Q: The target is a DUF317 domain-containing protein: MTVAPPGPGFSTSVEALRLREWLLGPGQATLVMDQFSADEFHLVVDDRADVHVNSKDGSFYLGWFPSGRPGTDGEGWKIAVTGTAKVRGYQMSFDTETPADVVAAAVARVLETSRRV

The starting binder is an antibody Fv: VH: QVQLVQSGAEVKKPGSSVKVSCKASGYTFTDSSISWVRQAPGQGLEYLGYILIYYDRTNYNEKFKGRVTITADKSTSTAYMELSSLRSEDTAVYYCARSLEERDDDSPLDVWGQGTMVTVSS VL: DVVMTQSPLSLPVTLGQPASISCRSSQSLEAYVKPAEFNWFQQRPGQSPRRLIYKISNRDSGVPDRFSGSGSGTDFTLKISRVEAEDVGVYYCMQKILSVITFGQGTKLEIK

The two are predicted to dock like this:
């Protein structure tokens, strides 16, 4: 790797090596899917080959849309948590280019917040 | 060199519990899951469950739910399988096996431990 | 539940001759993962299982090229082009559909 001398507003080859490299590319969906135990979750593959995971008690949903969810601008993943009578649930989405590693971290954290009643 | 080394043979009485360890080396333990598979004498392979190490997530074969507990200690790179309420039918060799859980490569059950004989007799 | 059915369960073979083991899944693997999570294992007498073939047709490192895997849908085959004495043992198919791992019953390969 060659090094260019530094100057005002310039990045050297050494500074370029110091620039952060982000994790890119969708990776393997198994990083997400292996978190769902068969005794607590139900998985369905639909006609588009999209994957839908629901907790058996109906309180959690994950969708994986490898080609983008129909009617959306490239939604690749959706997570939804059902609310209670007193507190609203929530949802979040990730586009198809979001690394499965990032989605897996979100799923893990959501699942950690659950408590058995 | 990727290696899984299991604890030694056990002789147990019915109604007791056994806990088998599986120490991993030669790779990043948290980039994997550890599965447990048993084999009764003269019989085939029977899957018990796995633990996804990074997230500390377990999945169990329904046949063993309530009797099997799988855990891991990230600091020692060691997985454990505990089977309770032992019966004579639980006499088997118990294996641990690794699956890679990497972003670009998932590789199920690619490395196996040497096996642990568990004998349940009155 | 997914069921994996192997055929034959016992396979006596003359040294140097080919051998073929079939495995049929009760569910198609292509509906869930691409390529299919279908694998073959060998267990020599007194040893732990060893993976031979992963993702239908890929040989693991150190596996001789006389072993080959093929198949699609619900029907999969392991072939040994020329059986050697060291090939004695039990062969298992295995599939993983998402979080569920299922083994076939095993095929015992013996030398006549």

A: All structures and outcomes here are computed predictions, not experimental measurements.

Q: With each chain numbered sequentially, VH N59 in CDR-H2 rests against target S37 and hydrogen-bonds to the backbone of target A38. Is the N59Y variant predicted to hold on as well as the start?

A: No, far less well, so the start remains the baseline. No reliable bound pose emerges. A bulky ring probably fits poorly where the small amide meets this target loop.

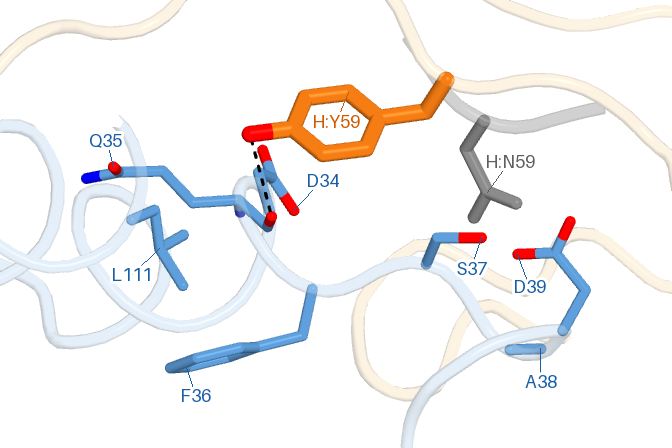
VH N59Y near target S37 and A38, with the old side chain gray, the new one orange and target residues blue. The close-ups each come from a single predicted structure, whose polar contacts are dashed; the text follows the consensus of the predictions, so the two can differ.

Q: VH R103 in CDR-H3 touches target L23, hydrogen-bonds to the target backbone at L24, G25 and Q28, and forms a salt bridge with target D101. True or false: R103K is predicted to bind less tightly than the baseline.

A: True, and its placement is uncertain. Lysine keeps the charge, which suggests that arginine's broad guanidinium group, with its several hydrogen-bond donors, matters too.

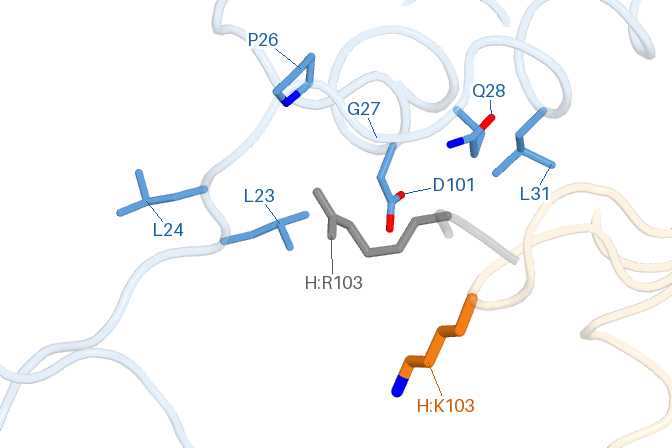
VH R103K with target L23, L24, Q28 and D101.

Q: VL L98 in CDR-L3 lies against target M33 and L43. Does L98F outperform the baseline in predicted binding?

A: Yes, and it becomes the baseline. Phenylalanine keeps both contacts and adds target V45 and V51, while VH D106 gains a hydrogen bond to target T30. The larger ring likely covers this hydrophobic patch more fully.

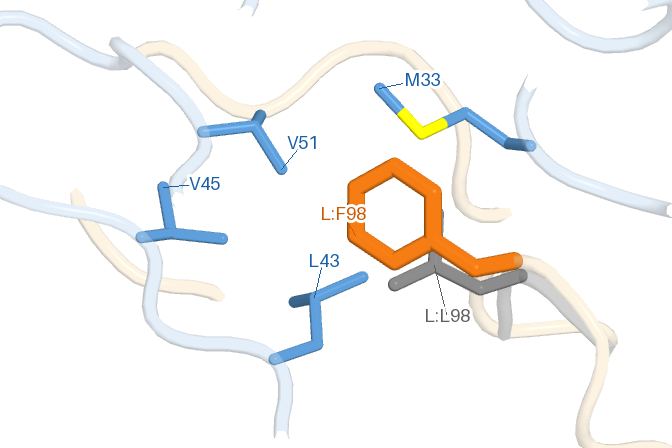
VL L98F with target M33, L43, V45 and V51.

Q: VH Y55 in CDR-H2 covers target Q35, A104, A105 and A108 and hydrogen-bonds to the A105 backbone. Does Y55N lose or gain predicted affinity?

A: It loses affinity. Asparagine hydrogen-bonds to target Q35 but leaves the alanines. New contacts elsewhere, including a salt bridge from VH R57 to target E40, apparently cannot replace a ring lying along that helix.

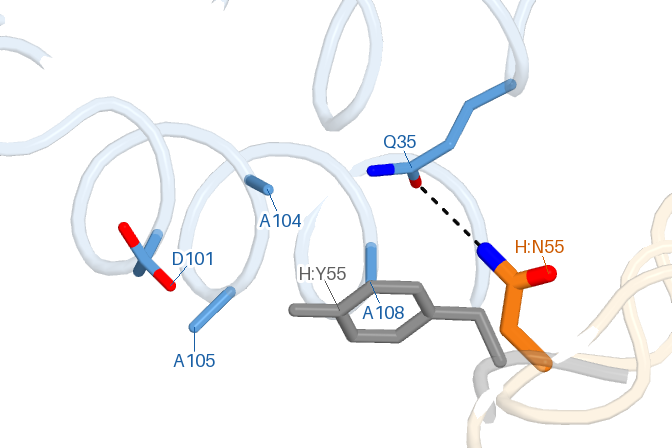
VH Y55N with target Q35, A104, A105 and A108.

Q: VH D106 in CDR-H3 touches target Q28 and T30, hydrogen-bonding to the latter. Is D106E tolerated without loss of predicted affinity?

A: No, affinity is expected to fall. Glutamate keeps only the packing against target T30. A negative charge reaching farther out may sit poorly here, though the contacts do not settle the cause.

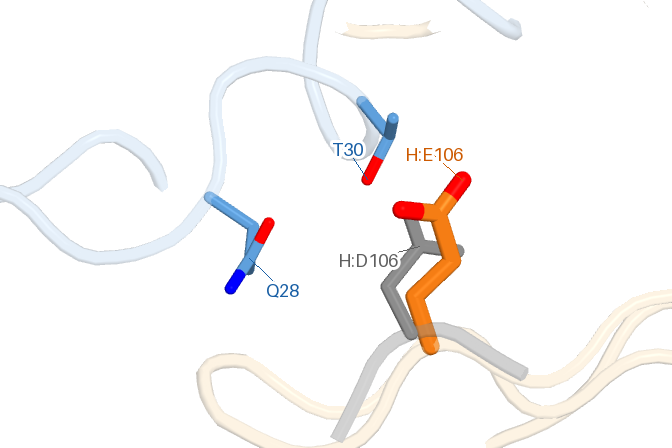
VH D106E with target Q28 and T30.

Q: VL Y32 in CDR-L1 contacts target A49 in the baseline. Is Y32L modelled as a stronger or weaker binder?

A: Neither, it is about on par, and the baseline stays. Leucine only grazes target V45, suggesting that this position contributes little.

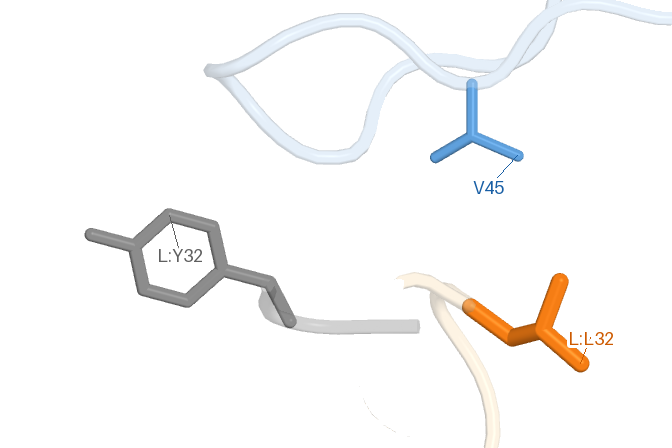
VL Y32L near target V45, with the old binder laid onto the new pose.

Q: VL K96 in CDR-L3 forms a salt bridge with target D34. Is the K96Y variant expected to hold on as well as the baseline?

A: No, less well. Tyrosine hydrogen-bonds to target D34, but a neutral hydroxyl is probably a poorer partner for that carboxylate than the positive lysine is.

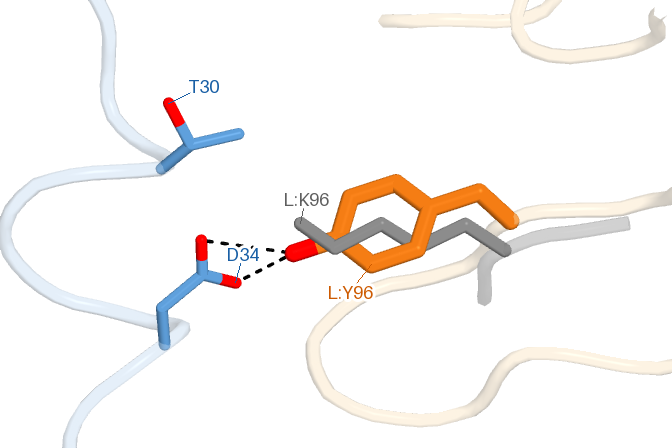
VL K96Y with target T30 and D34.

Q: VH R57 in CDR-H2 leans on target Q35 and L111 and hydrogen-bonds to the backbone of target A108. True or false: R57S binds less tightly in the predictions.

A: True, by a wide margin. The variant has no dependable pose. Serine is presumably too short to reach the helices that arginine contacts.

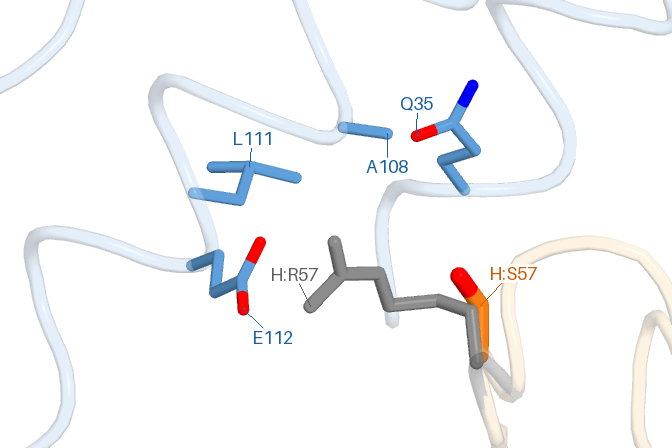
VH R57S with target Q35, A108 and L111.

Q: VH R57Y puts a ring in place of that same arginine beside target Q35 and L111. Is it predicted to outperform the baseline?

A: No, it underperforms badly and cannot be placed with confidence. Bulk alone seems no substitute for a flexible chain with a charged, hydrogen-bonding tip.

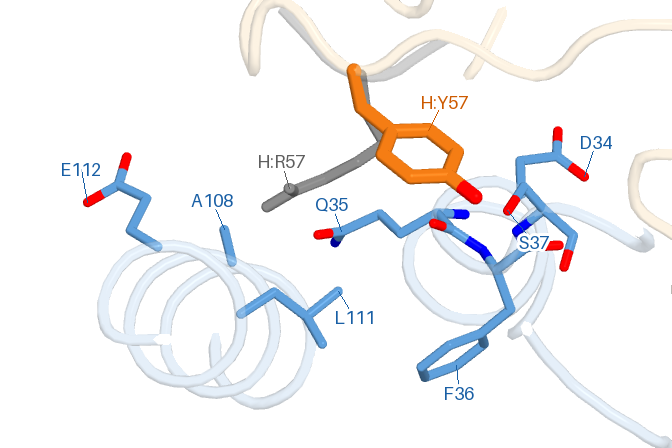
VH R57Y laid onto the earlier design's pose, with target Q35, A108 and L111.

Q: VH R57W offers a larger ring where arginine reaches target Q35, A108 and L111. Does predicted affinity fall or rise?

A: It falls sharply, again without a trustworthy pose. With serine, tyrosine and tryptophan all faring poorly, the site appears to favor arginine's combination of reach, charge and hydrogen bonding.

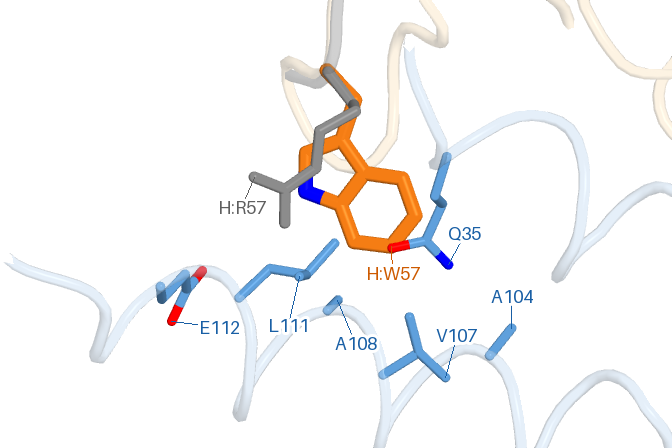
VH R57W laid onto the earlier design's pose, with target Q35, A108, L111 and E112.

Q: VH R103G removes the side chain that meets target L23, the target backbone at L24 and G25, and target D101. Is it tolerated without loss of predicted affinity?

A: No, the computed loss is large, and no convincing complex forms. Glycine cannot make those side-chain contacts and may also loosen CDR-H3.

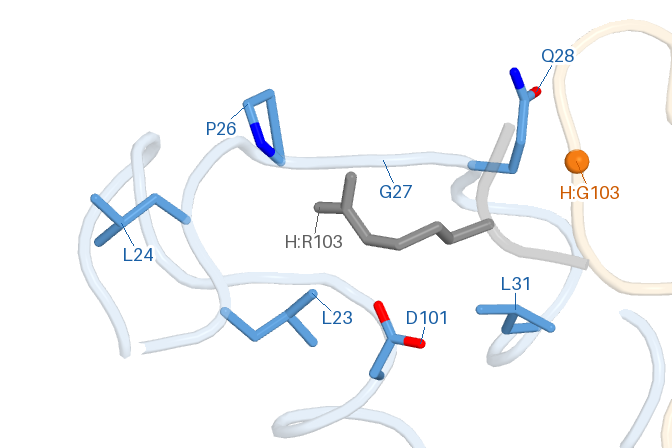
VH R103G laid onto the earlier design's pose, with target L23, L24, Q28 and D101.

Q: VL S99 in CDR-L3 hydrogen-bonds to the backbone of target F36. Is S99R predicted to be a stronger or weaker binder?

A: Neither, so serine stays. Arginine hydrogen-bonds to the target backbone at F36, S37 and F41, touches target A38, and bonds to target D34 through its own backbone. Meanwhile VL F98 trades target L43 and V45 for A29, T30 and W64, and VH D106 leaves target Q28. The gains and losses may cancel.

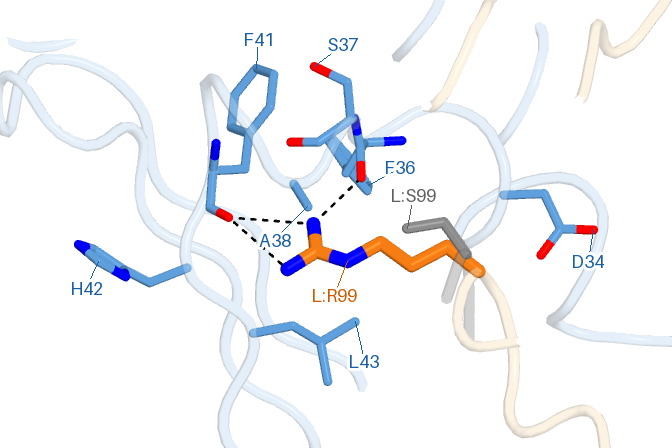
VL S99R with target D34, F36, S37, A38 and F41.

Q: VL S99W replaces the same serine at the target F36 backbone. Does this variant hold on as well as the baseline in the predictions?

A: Yes, about as well, though it is not carried forward. Tryptophan nestles against target F36, A38, L43 and V53, and VH N59 gains a hydrogen bond to the F36 backbone. However, serine's own bond is gone, VH D106 loses its target Q28 contact and T30 hydrogen bond, and VL F98 leaves target V45. This looks like another even trade.

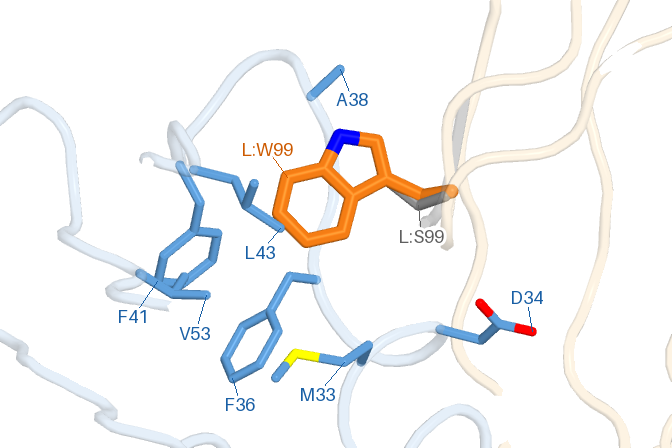
VL S99W with target F36, A38, L43 and V53.

Q: VH Y55M replaces the tyrosine lying over target Q35, A104, A105 and A108. True or false: it is predicted to bind less tightly than the baseline.

A: True, much less tightly, with no reliable pose to inspect. Methionine is hydrophobic, so this result and Y55N together suggest a need for tyrosine's flat ring, its hydroxyl, or both.

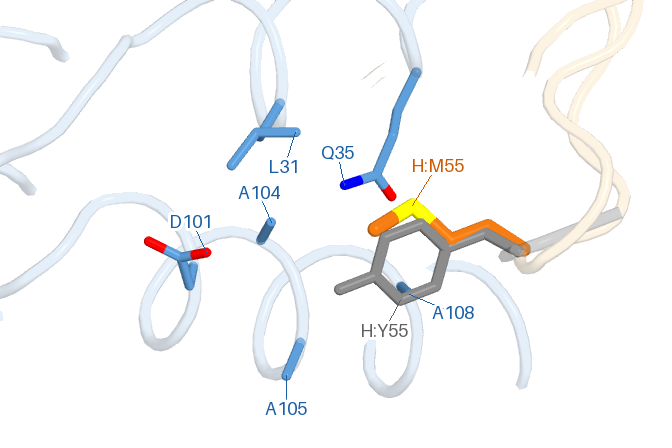
VH Y55M with target Q35, A104, A105 and A108.

Q: VH D106Y replaces the aspartate that touches target Q28 and hydrogen-bonds to target T30. Does it outperform the baseline in modelled binding?

A: Yes, and it joins VL L98F in the baseline. Tyrosine simply rests against target T30, as glutamate does, so the contacts do not explain the gain. Removing a negative charge in the vicinity of target D34 may help, which would also fit the D106E result.

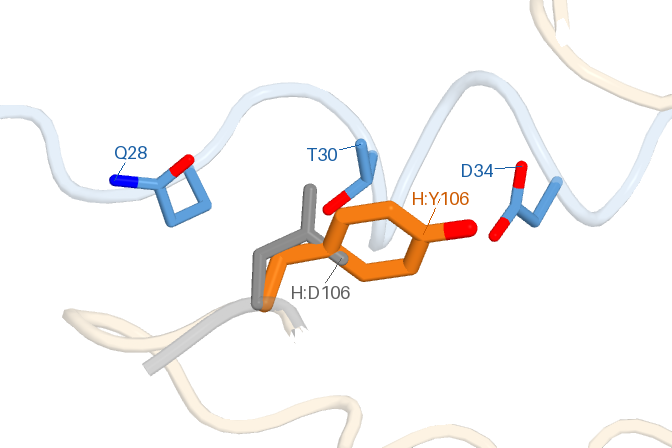
VH D106Y with target Q28, T30 and D34.

Q: VL Y32 now only brushes target V45. Does Y32M lose or gain predicted affinity?

A: Neither, and tyrosine stays. Methionine makes the same glancing contact. As with leucine, the position seems too peripheral to matter much.

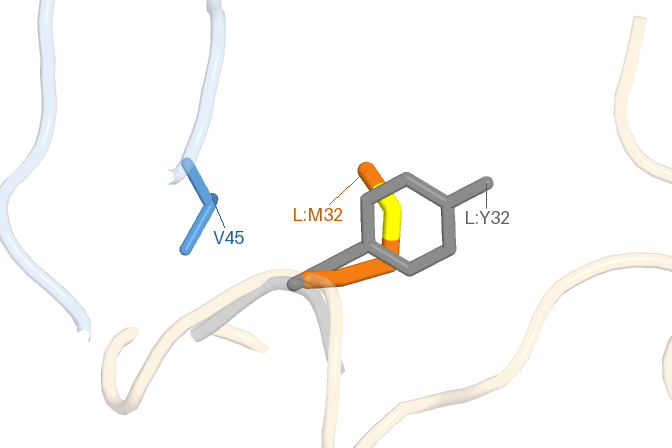
VL Y32M with target V45.

Q: VH E101 in CDR-H3 sits near target D34, which is also negatively charged. Is E101Y tolerated without loss of predicted affinity?

A: Yes, and predicted affinity even improves greatly, making this the baseline. Tyrosine lies against target T30, L31 and D34 and hydrogen-bonds to D34. VH L52 and Y55 also reach target L31, and the VH E102 backbone bonds to target Q28, although VH R103 loses its contacts with target Q28 and D101. The likely reason for the gain is that charge repulsion gives way to packing and a hydrogen bond.

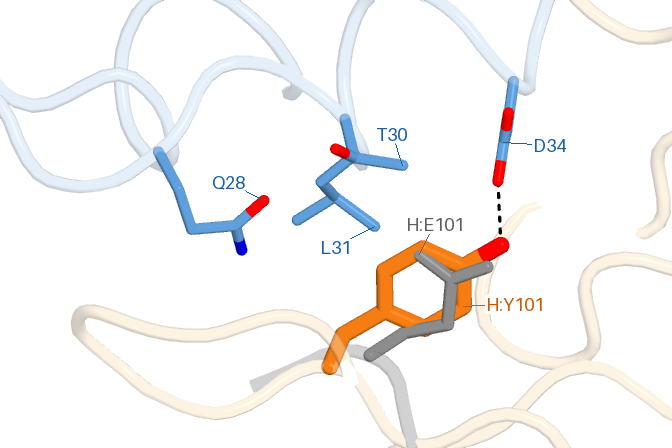
VH E101Y with target Q28, T30, L31 and D34.

Q: Which design ranks best overall?

A: The one carrying VH E101Y/D106Y and VL L98F. It has a confidently modelled interface and is predicted to bind far better than the start.

Its sequence is: VH: QVQLVQSGAEVKKPGSSVKVSCKASGYTFTDSSISWVRQAPGQGLEYLGYILIYYDRTNYNEKFKGRVTITADKSTSTAYMELSSLRSEDTAVYYCARSLYERDDYSPLDVWGQGTMVTVSS VL: DVVMTQSPLSLPVTLGQPASISCRSSQSLEAYVKPAEFNWFQQRPGQSPRRLIYKISNRDSGVPDRFSGSGSGTDFTLKISRVEAEDVGVYYCMQKIFSVITFGQGTKLEIK

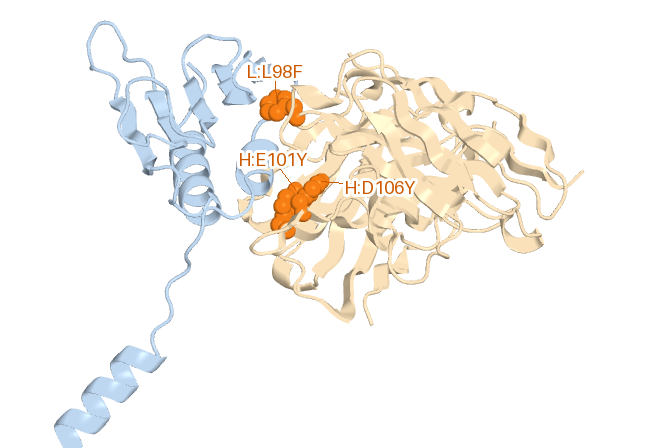
The whole final complex, with the target pale blue, the binder pale orange, and VH E101Y/D106Y and VL L98F as orange spheres.

Q: What does this target want from a binder?

A: The predictions favor aromatic packing and complementary polar groups around the target helix from T30 to Q35. Target D34 is central: VL K96 supplies a positive charge, VH Y101 a ring and a hydrogen bond, and VH Y50 a bond to its backbone. VH Y106 rests on target T30 nearby. At VL 98, phenylalanine is preferred to leucine, and in the final complex it meets the hydrophobic target residues F36, A38, F41, L43 and V53.

They also favor keeping tyrosine at VH 55 over the target's helical alanines, arginine at VH 57 against target Q35 and L111, the compact asparagine at VH 59 beside target S37, and arginine at VH 103 by target L23 and L24. VL 32 and VL 99 accept the replacements tried without benefit, even when the new side chain makes more contacts.

The things to avoid, by these predictions, are acidic side chains at VH 101 and 106, loss of the charge at VL 96 or the tyrosine at VH 55, a bulky ring at VH 59, and replacement of either arginine.